# Shaping a minibinder against ACP phosphodiesterase

A valine on an accessible strand marks the middle of this site on ACP phosphodiesterase from Gammaproteobacteria, offering its backbone for hydrogen bonds and its side chain for packing. The structures and binding effects described here all come from computation, and none is an experimental observation.

Target sequence: MASWWGAMASGRCAFKRHVSRTLWRCLMKLIAELKAHDVIVIAAPMYNFNIPTQLKNYFDLIARAGITFRYTEKGPEGLVTGKRAVVLSSRGGIHKDTPTDLIAPYLKVFLGFIGITDVNFVFAEGIAYGPEVAAKAQADAKAAIDSVVAA

Starting minibinder, 64 residues: MKEENSETKFHFIMAFEGEDEAEEVFNKKIKEIKKSKNEKEAKKIFSEALKEVFSLIIEDVKNR

In silico complex, binder last:
């Protein structure tokens, strides 16, 4: 039974490395950019109850054993440390603290897994509920931003 | 005025319609932060950057 790790040892790694050389270079650049910064601002609008596809692709690319996290006898340990994340999440409806918010819990888990535990969410919800609700949501979000930056 | 060997470095991660405009806004504000005189001014500019970018993120959801 061949595994991904077994393929690396068999010399398919050399062919796979050639085929994915451009992808590997892009991957290493993405990780280097993440590691080189202190504050990570994440735009996470809700698309069909979840983060945009391209944001998920970014996360899938950067989660690499031995680079952004490692396995230990006590479980995984994140390697992207010393970062503060600010997540800006807009929603047409109202989802915060309900089962339909798949974004906030996912981002807490994923960012924590790679070592980013200082995660600060700013929500703007009810954007689809007319201009008065949207204006209130935007005003509340601006005040929340001031609080997050001040902390 | 004190000098530090480190500066706070900001990274913006996005994938939404209008992301190019949001990136331009963010990068312009980051340049302004680099020229700021003190932490209070830098935080004010960063807060403004987040508010401007979030307005674009909000508009993106409104049009969905």
């Amino acid at each position: 039974m061949a595994s991904w790790w077994g393929a690396m040892a068999s010399g398919r790694c050399a062919f796979k490395r050639h085929v994915s050389r451009t992808l590997w270079r892009c991957l290493m650049k993405l990780i280097a950019e993440l590691k080189a910064h202190d504050v990570i601002v994440i735009a996470a609008p809700m698309y069909n109850f979840n983060i945009p596809t391209q944001l998920k692709n970014y996360f899938d690319l950067i989660a690499r054993a031995g680079i952004t996290f490692r396995y230990t006898e006590k479980g995984p340990e994140g390697l992207v440390t010393g970062k503060r994340a600010v997540v800006l999440s807009s929603r047409g409806g109202i989802h915060k603290d309900t089962p339909t918010d798949l974004i906030a819990p996912y981002l807490k888990v994923f960012l924590g897994f790679i070592g980013i535990t200082d995660v600060n969410f700013v929500f703007a919800e009810g954007i689809a509920y007319g201009p008065e609700v949207a204006a209130k949501a935007q005003a509340d979000a601006k005040a929340a931003i001031d609080s997050v930056v001040a902390a | 005025m004190k000098e530090e060997n480190s500066e706070t470095k900001f990274h913006f991660i996005m994938a939404f319609e209008g992301e190019d405009e949001a990136e331009e806004v963010f990068n312009k504000k980051i340049k302004e932060i680099k020229k700021s005189k003190n932490e209070k001014e830098a935080k004010k500019i960063f807060s403004e950057a987040l508010k401007e970018v979030f307005s674009l993120i909000i508009e993106d959801v409104k049009n969905r």

That valine is target V41. The binder's strand pairs with the target backbone from D38 to A43, and its first helix touches V41. Its second helix lies across the target's sheet and the helix bearing I145 and V149, ending near target Y47.

Each candidate is made from the parent sequence, meaning the best design so far, and its mutations carry forward only if it ranks higher. Mutated positions always belong to the binder.

## The hydrophobic face and its borders

The first candidate combines F to Y at position 26 with F to L at position 54. Per the model, binding moves neither up nor down relative to the parent sequence.

In the binder's first helix, Y26 loses the contact with target V41. In the second, L54 keeps target A141 and I145 but gives up the sheet around L88 and V122. Binder L50 and V53 now reach target L88, which may compensate.

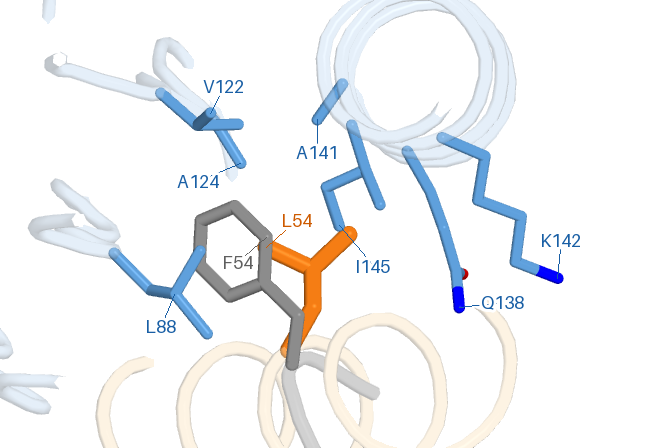
F to L at position 54 near target L88, A141 and I145, with the old side chain gray, the new one orange and target residues blue. Each close-up shows one of several predicted models, with close polar atoms joined by dashes; the description keeps to bonds found in a majority of the models.

Next come K to V at position 9 and L to Y at position 50. What this candidate does to predicted binding is reduce it sharply.

On the binder strand, V9 keeps the backbone pairing but loses target H37. On the second helix, Y50 adds target L88 and V149 to the leucine's V41 and I145, yet the binder shifts and its F12, F26 and F46 lose contacts with the target strand. The larger ring may act as a wedge, though neither mutation is tested alone.

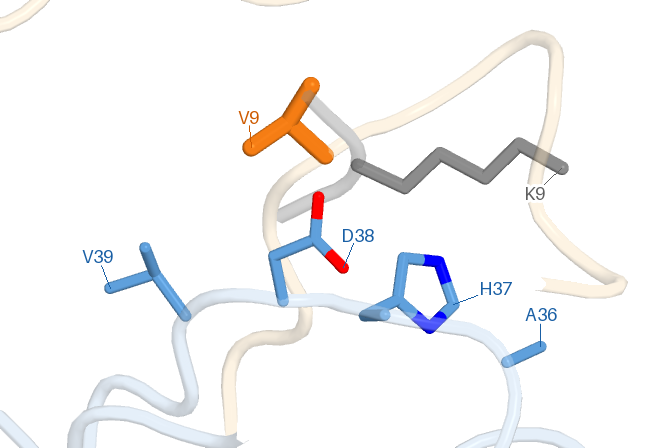
K to V at position 9, beside target H37, D38 and V39.

Another candidate pairs M to L at position 14 with F to L at position 46. Benchmarked against the parent sequence, it ranks lower for predicted binding.

Strand position 14 only grazes target A43 with either residue. The helical F46, however, spans target V39, V41 and V149, whereas leucine reaches only V149. Losing this bridge between the target's strand and helix is the likelier cause.

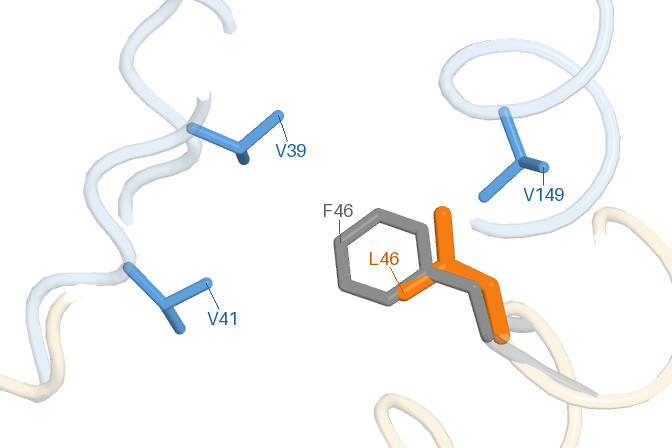
F to L at position 46, with target V39, V41 and V149.

After F to L at position 12 and V to T at position 61, modelled binding moves upward. Both mutations enter the parent sequence.

Binder L12 holds target V41 and releases A43. Near the end of the second helix, T61 hydrogen bonds to target S90, keeps R91 and trades P45 for I127, while binder R64 loses its hydrogen bond to target Y47. Threonine offers a hydroxyl in a valine-like shape, which plausibly suits the serine, but either mutation could supply the gain.

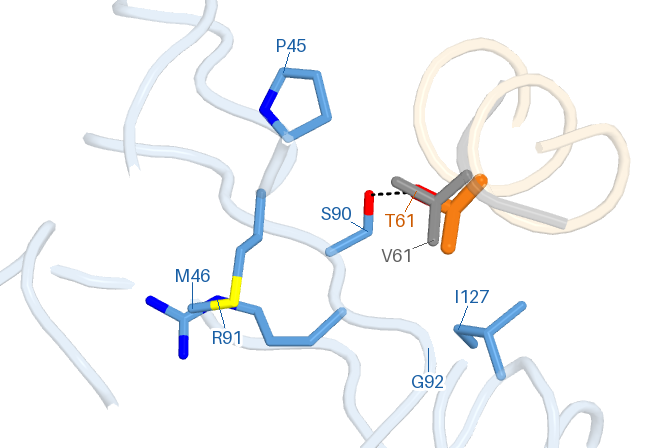
V to T at position 61, among target P45, S90, R91 and I127.

## The paired strand and the loop beside it

The mutation H to D at position 11 does essentially nothing to predicted binding.

The histidine rests against target E33 and H37. Aspartate keeps H37 but puts a negative charge near E33. The backbone hydrogen bonds to target V39 and V41 persist, and they may matter more here than the side chain does.

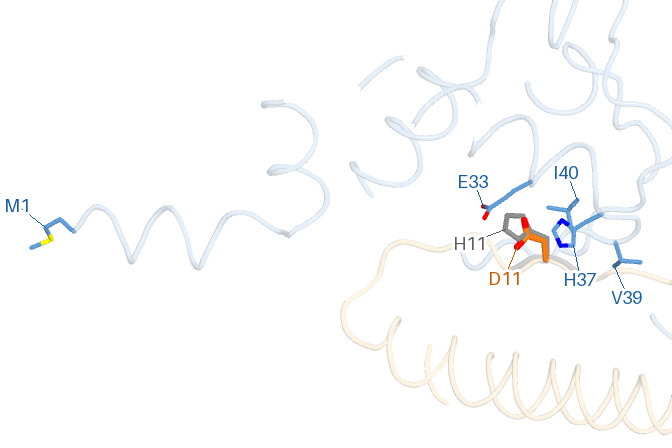
H to D at position 11, near target E33, H37 and V39.

A candidate with K to R at position 9 and F to M at position 54 ranks level with the parent sequence for computed binding.

Binder R9 adds a salt bridge to target D38 and a hydrogen bond to the backbone of A36. M54 covers less of the target than the ring does, while binder L50 and V53 move onto target L88. The new polar contacts may earn little because water competes for them.

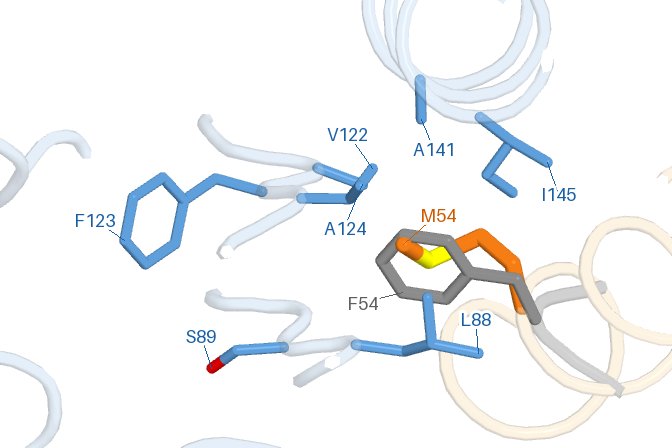
F to M at position 54, with target L88, V122, A124 and A141.

With H to M at position 11 and A to N at position 15, the model moves binding in neither direction.

Binder M11 extends to the nonpolar target residues L34 and I40 and preserves the strand pairing. In the loop just beyond, N15 keeps target Q54 but loses L55. The effects could cancel, or both could be small.

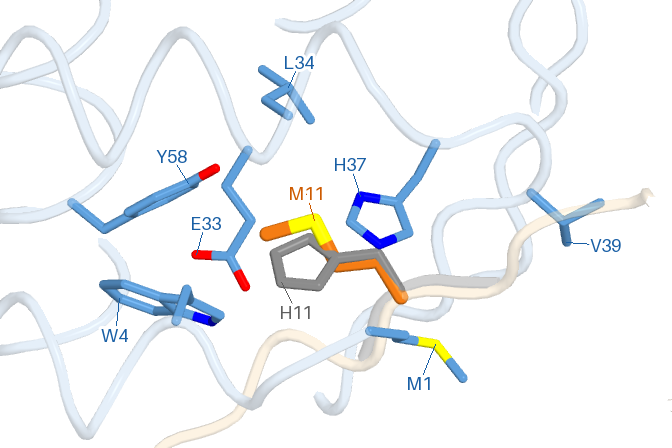
H to M at position 11, beside target E33, L34 and H37.

## Along the target helix

The next mutations are E to W at position 19 and S to R at position 47. Their predicted effect is to reduce binding.

In the first helix, E19 brushes target W5, and tryptophan finds no lasting partner. In the second, R47 replaces a hydrogen bond to target D146 with a salt bridge and also reaches I145 and V149, while binder F54 loses target I145. These contacts do not readily explain the decline.

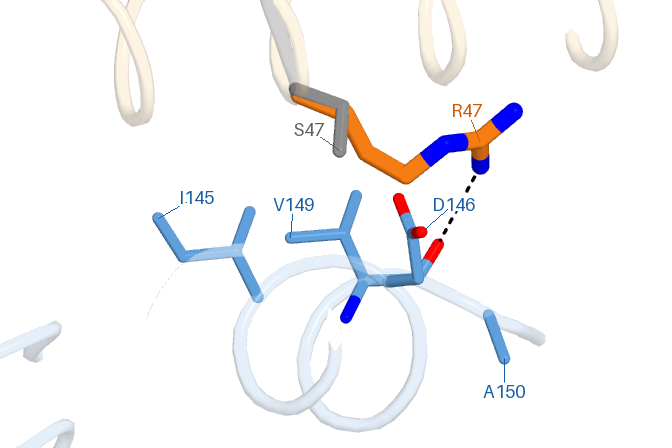
S to R at position 47, facing target I145, D146 and V149.

Set against the parent sequence, K to R at position 51 with F to M at position 54 ranks equally for predicted binding.

Arginine reproduces the lysine's packing against target K142 and I145 and its salt bridge with D146, as suits another long, positive side chain. Binder M54 retains target L88, V122 and A141, and its helical neighbors again close on L88.

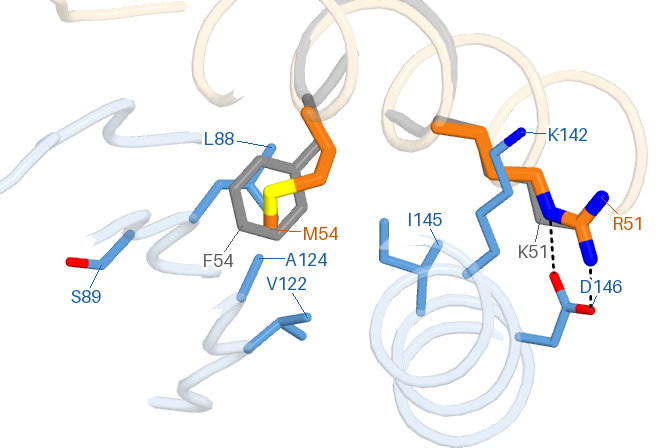
K to R at position 51 and F to M at position 54, with target L88, V122, K142 and D146.

When F to M at position 54 is made alone, modelled binding holds steady, so the parent sequence keeps phenylalanine.

Methionine loses target S89, S90, F123 and I145, while binder L50 and V53 gain target L88. This hydrophobic patch appears to accept a slimmer side chain, with nearby residues sharing the packing.

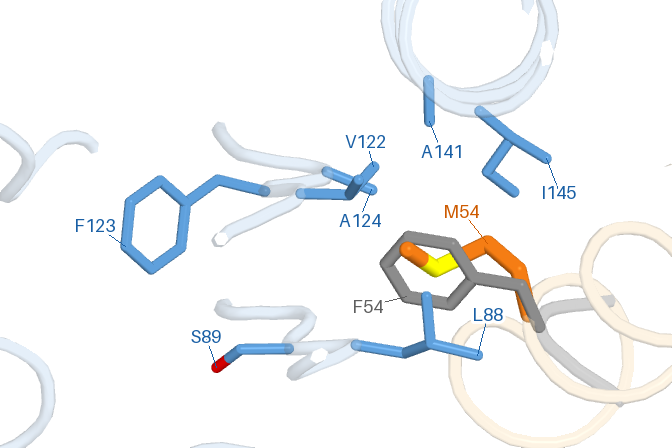
F to M at position 54, among target L88, V122, F123 and I145.

## On and around the target strand

What L to H at position 12 does to predicted binding is weaken it.

Leucine sits against target V41, which histidine hardly reaches. Phenylalanine also packs there in the starting design, so this strand position seems to need a nonpolar side chain to cover the valine.

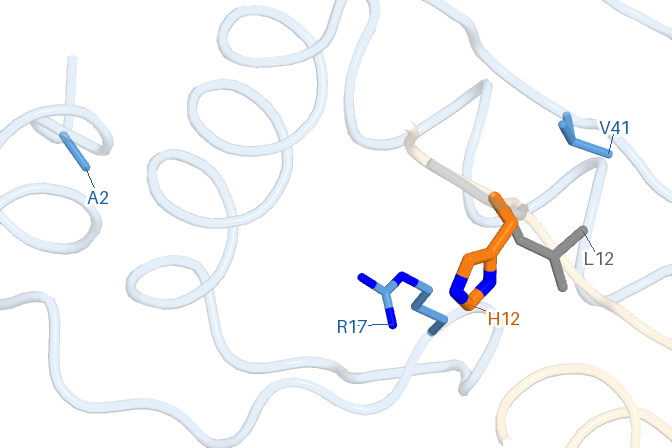
L to H at position 12, near target A2, R17 and V41.

The candidate carrying E to N at position 23 and L to E at position 50 ranks far below the parent sequence for computed binding.

In the first helix, N23 loses target S3. E50 keeps target I145 but leaves V41, and binder D60 stops packing against target Y47. Burying a carboxylate among nonpolar groups is costly, making position 50 the main suspect, although it is not isolated.

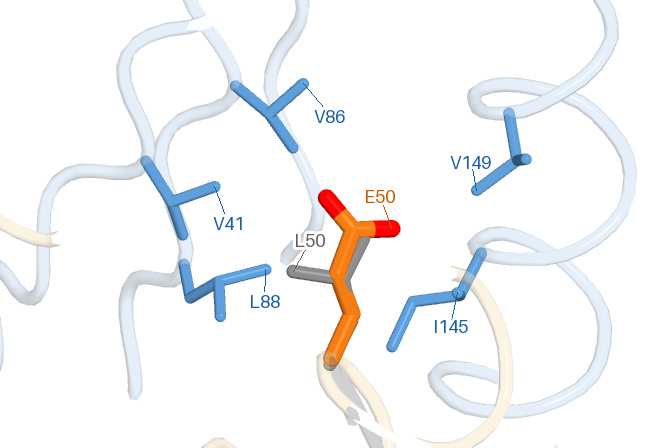
L to E at position 50, surrounded by target V41, V86, L88 and I145.

Following K to Y at position 9 and K to M at position 43, binding moves downward in the model.

Helical position 43 touches target V149 with either residue. Binder Y9 keeps the strand pairing and leans on target D38, but loses H37 and an additional hydrogen bond to D38. Valine loses these too, whereas arginine keeps them, suggesting that a long, positive side chain suits this loop.

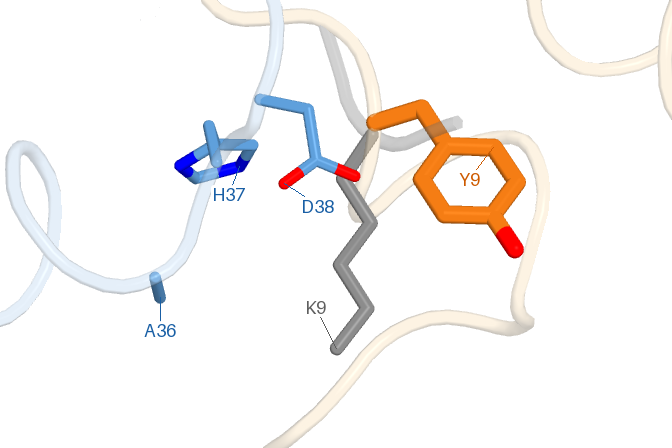
K to Y at position 9, beside target A36, H37 and D38.

The predicted effect of M to A at position 14 is to improve binding, and alanine joins the parent sequence.

Both residues, at the end of the binder strand, only skim target W5 and A43, so the contacts leave the gain unexplained. A smaller side chain might let the strand settle more easily.

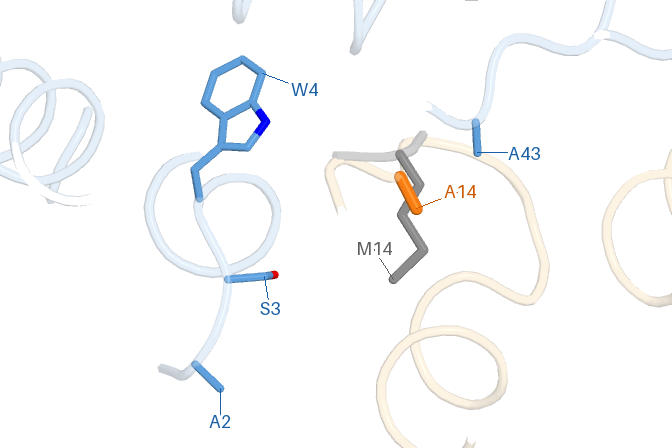
M to A at position 14, near target A2, S3, W4 and A43.

## Across the target sheet

Benchmarked against this updated parent sequence, F to M at position 54 ranks equally for predicted binding and is not kept.

The ring's broad footprint narrows to target L88, V122 and A141. Meanwhile binder A15 gains a backbone hydrogen bond with target A43 and packing against P52, and binder L50 reaches target L88, perhaps balancing the loss.

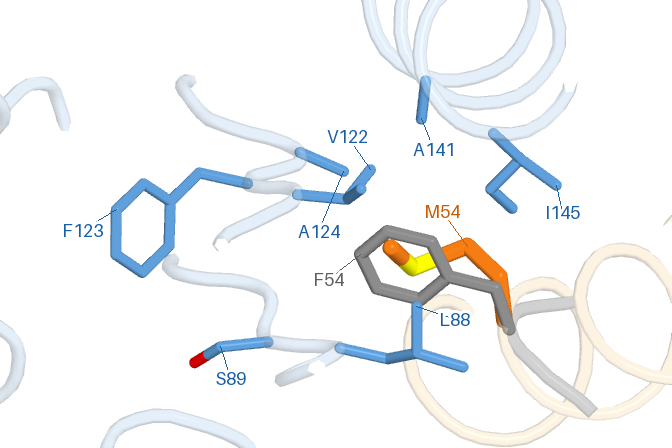
F to M at position 54, facing target L88, V122 and A141.

With E to I at position 4 and F to M at position 54 together, modelled binding rises. Both mutations carry forward.

Binder E4 has no stable partner, while I4 lightly touches target V39 and R84. Binder M1 now lies against target V39 and V86 and pairs with the backbone of V148, although binder S47 loses target D146 and V149. M54 packs as in the previous candidate, where it is neutral on the same parent. The gain therefore points to isoleucine, alone or in concert with methionine, possibly by drawing the binder's N-terminal loop onto the target.

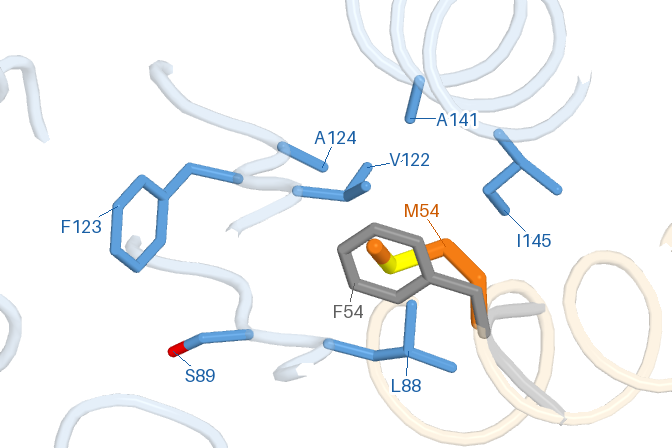
F to M at position 54, with target L88, V122, A124 and A141.

What F to L at position 10 does to predicted binding is essentially nothing, and phenylalanine stays.

Either side chain covers target V39 from the binder strand, so an aromatic ring seems unnecessary. Nearby contacts reshuffle: binder M1 and H11 gain target R84 and I40, respectively, while binder E3 and F46 lose target R84 and V39.

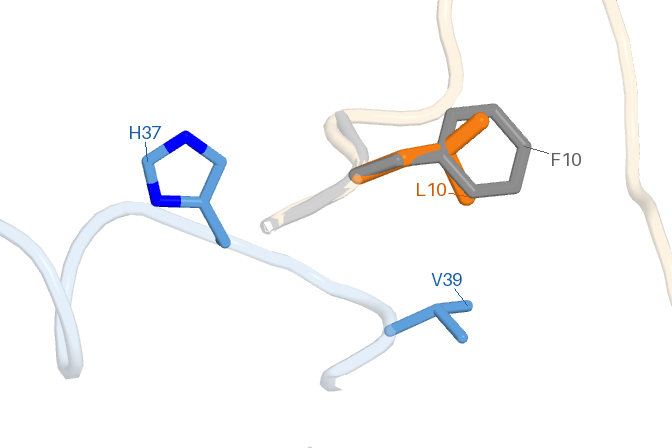
F to L at position 10, beside target H37 and V39.

## The whole interface

The best design carries E to I at position 4, F to L at position 12, M to A at position 14, F to M at position 54 and V to T at position 61. It ranks far above the start for predicted binding, and its interface is modelled with confidence.

Its sequence: MKEINSETKFHLIAAFEGEDEAEEVFNKKIKEIKKSKNEKEAKKIFSEALKEVMSLIIEDTKNR

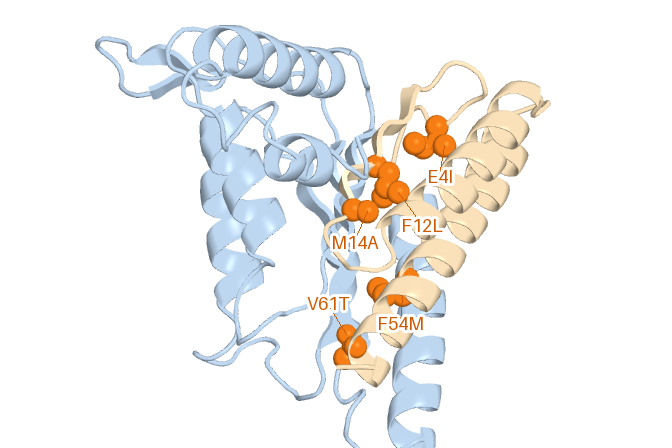
The final complex, with the target pale blue, the binder pale orange and side chains that differ from the start as orange spheres.

The predictions favor a binder whose positions 9, 11, 13 and 15 pair with the target backbone from D38 to A43, with nonpolar side chains covering target V41: leucine at 12 and 50 and phenylalanine at 46. Around that core, they favor lysine or arginine at 9 and 51, alanine at 14 and, on the evidence of paired mutations, isoleucine at 4 and threonine at 61 beside target S90. Binder position 54 accepts phenylalanine, leucine or methionine, position 10 accepts phenylalanine or leucine, and position 11 tolerates varied chemistry.

The predictions disfavor histidine at 12, along with candidates that put glutamate or tyrosine at 50, leucine at 46, valine or tyrosine at 9, or tryptophan at 19 together with arginine at 47. Extra contacts alone do not reliably raise predicted binding, so the first priority is to keep the strand paired and target V41 well covered.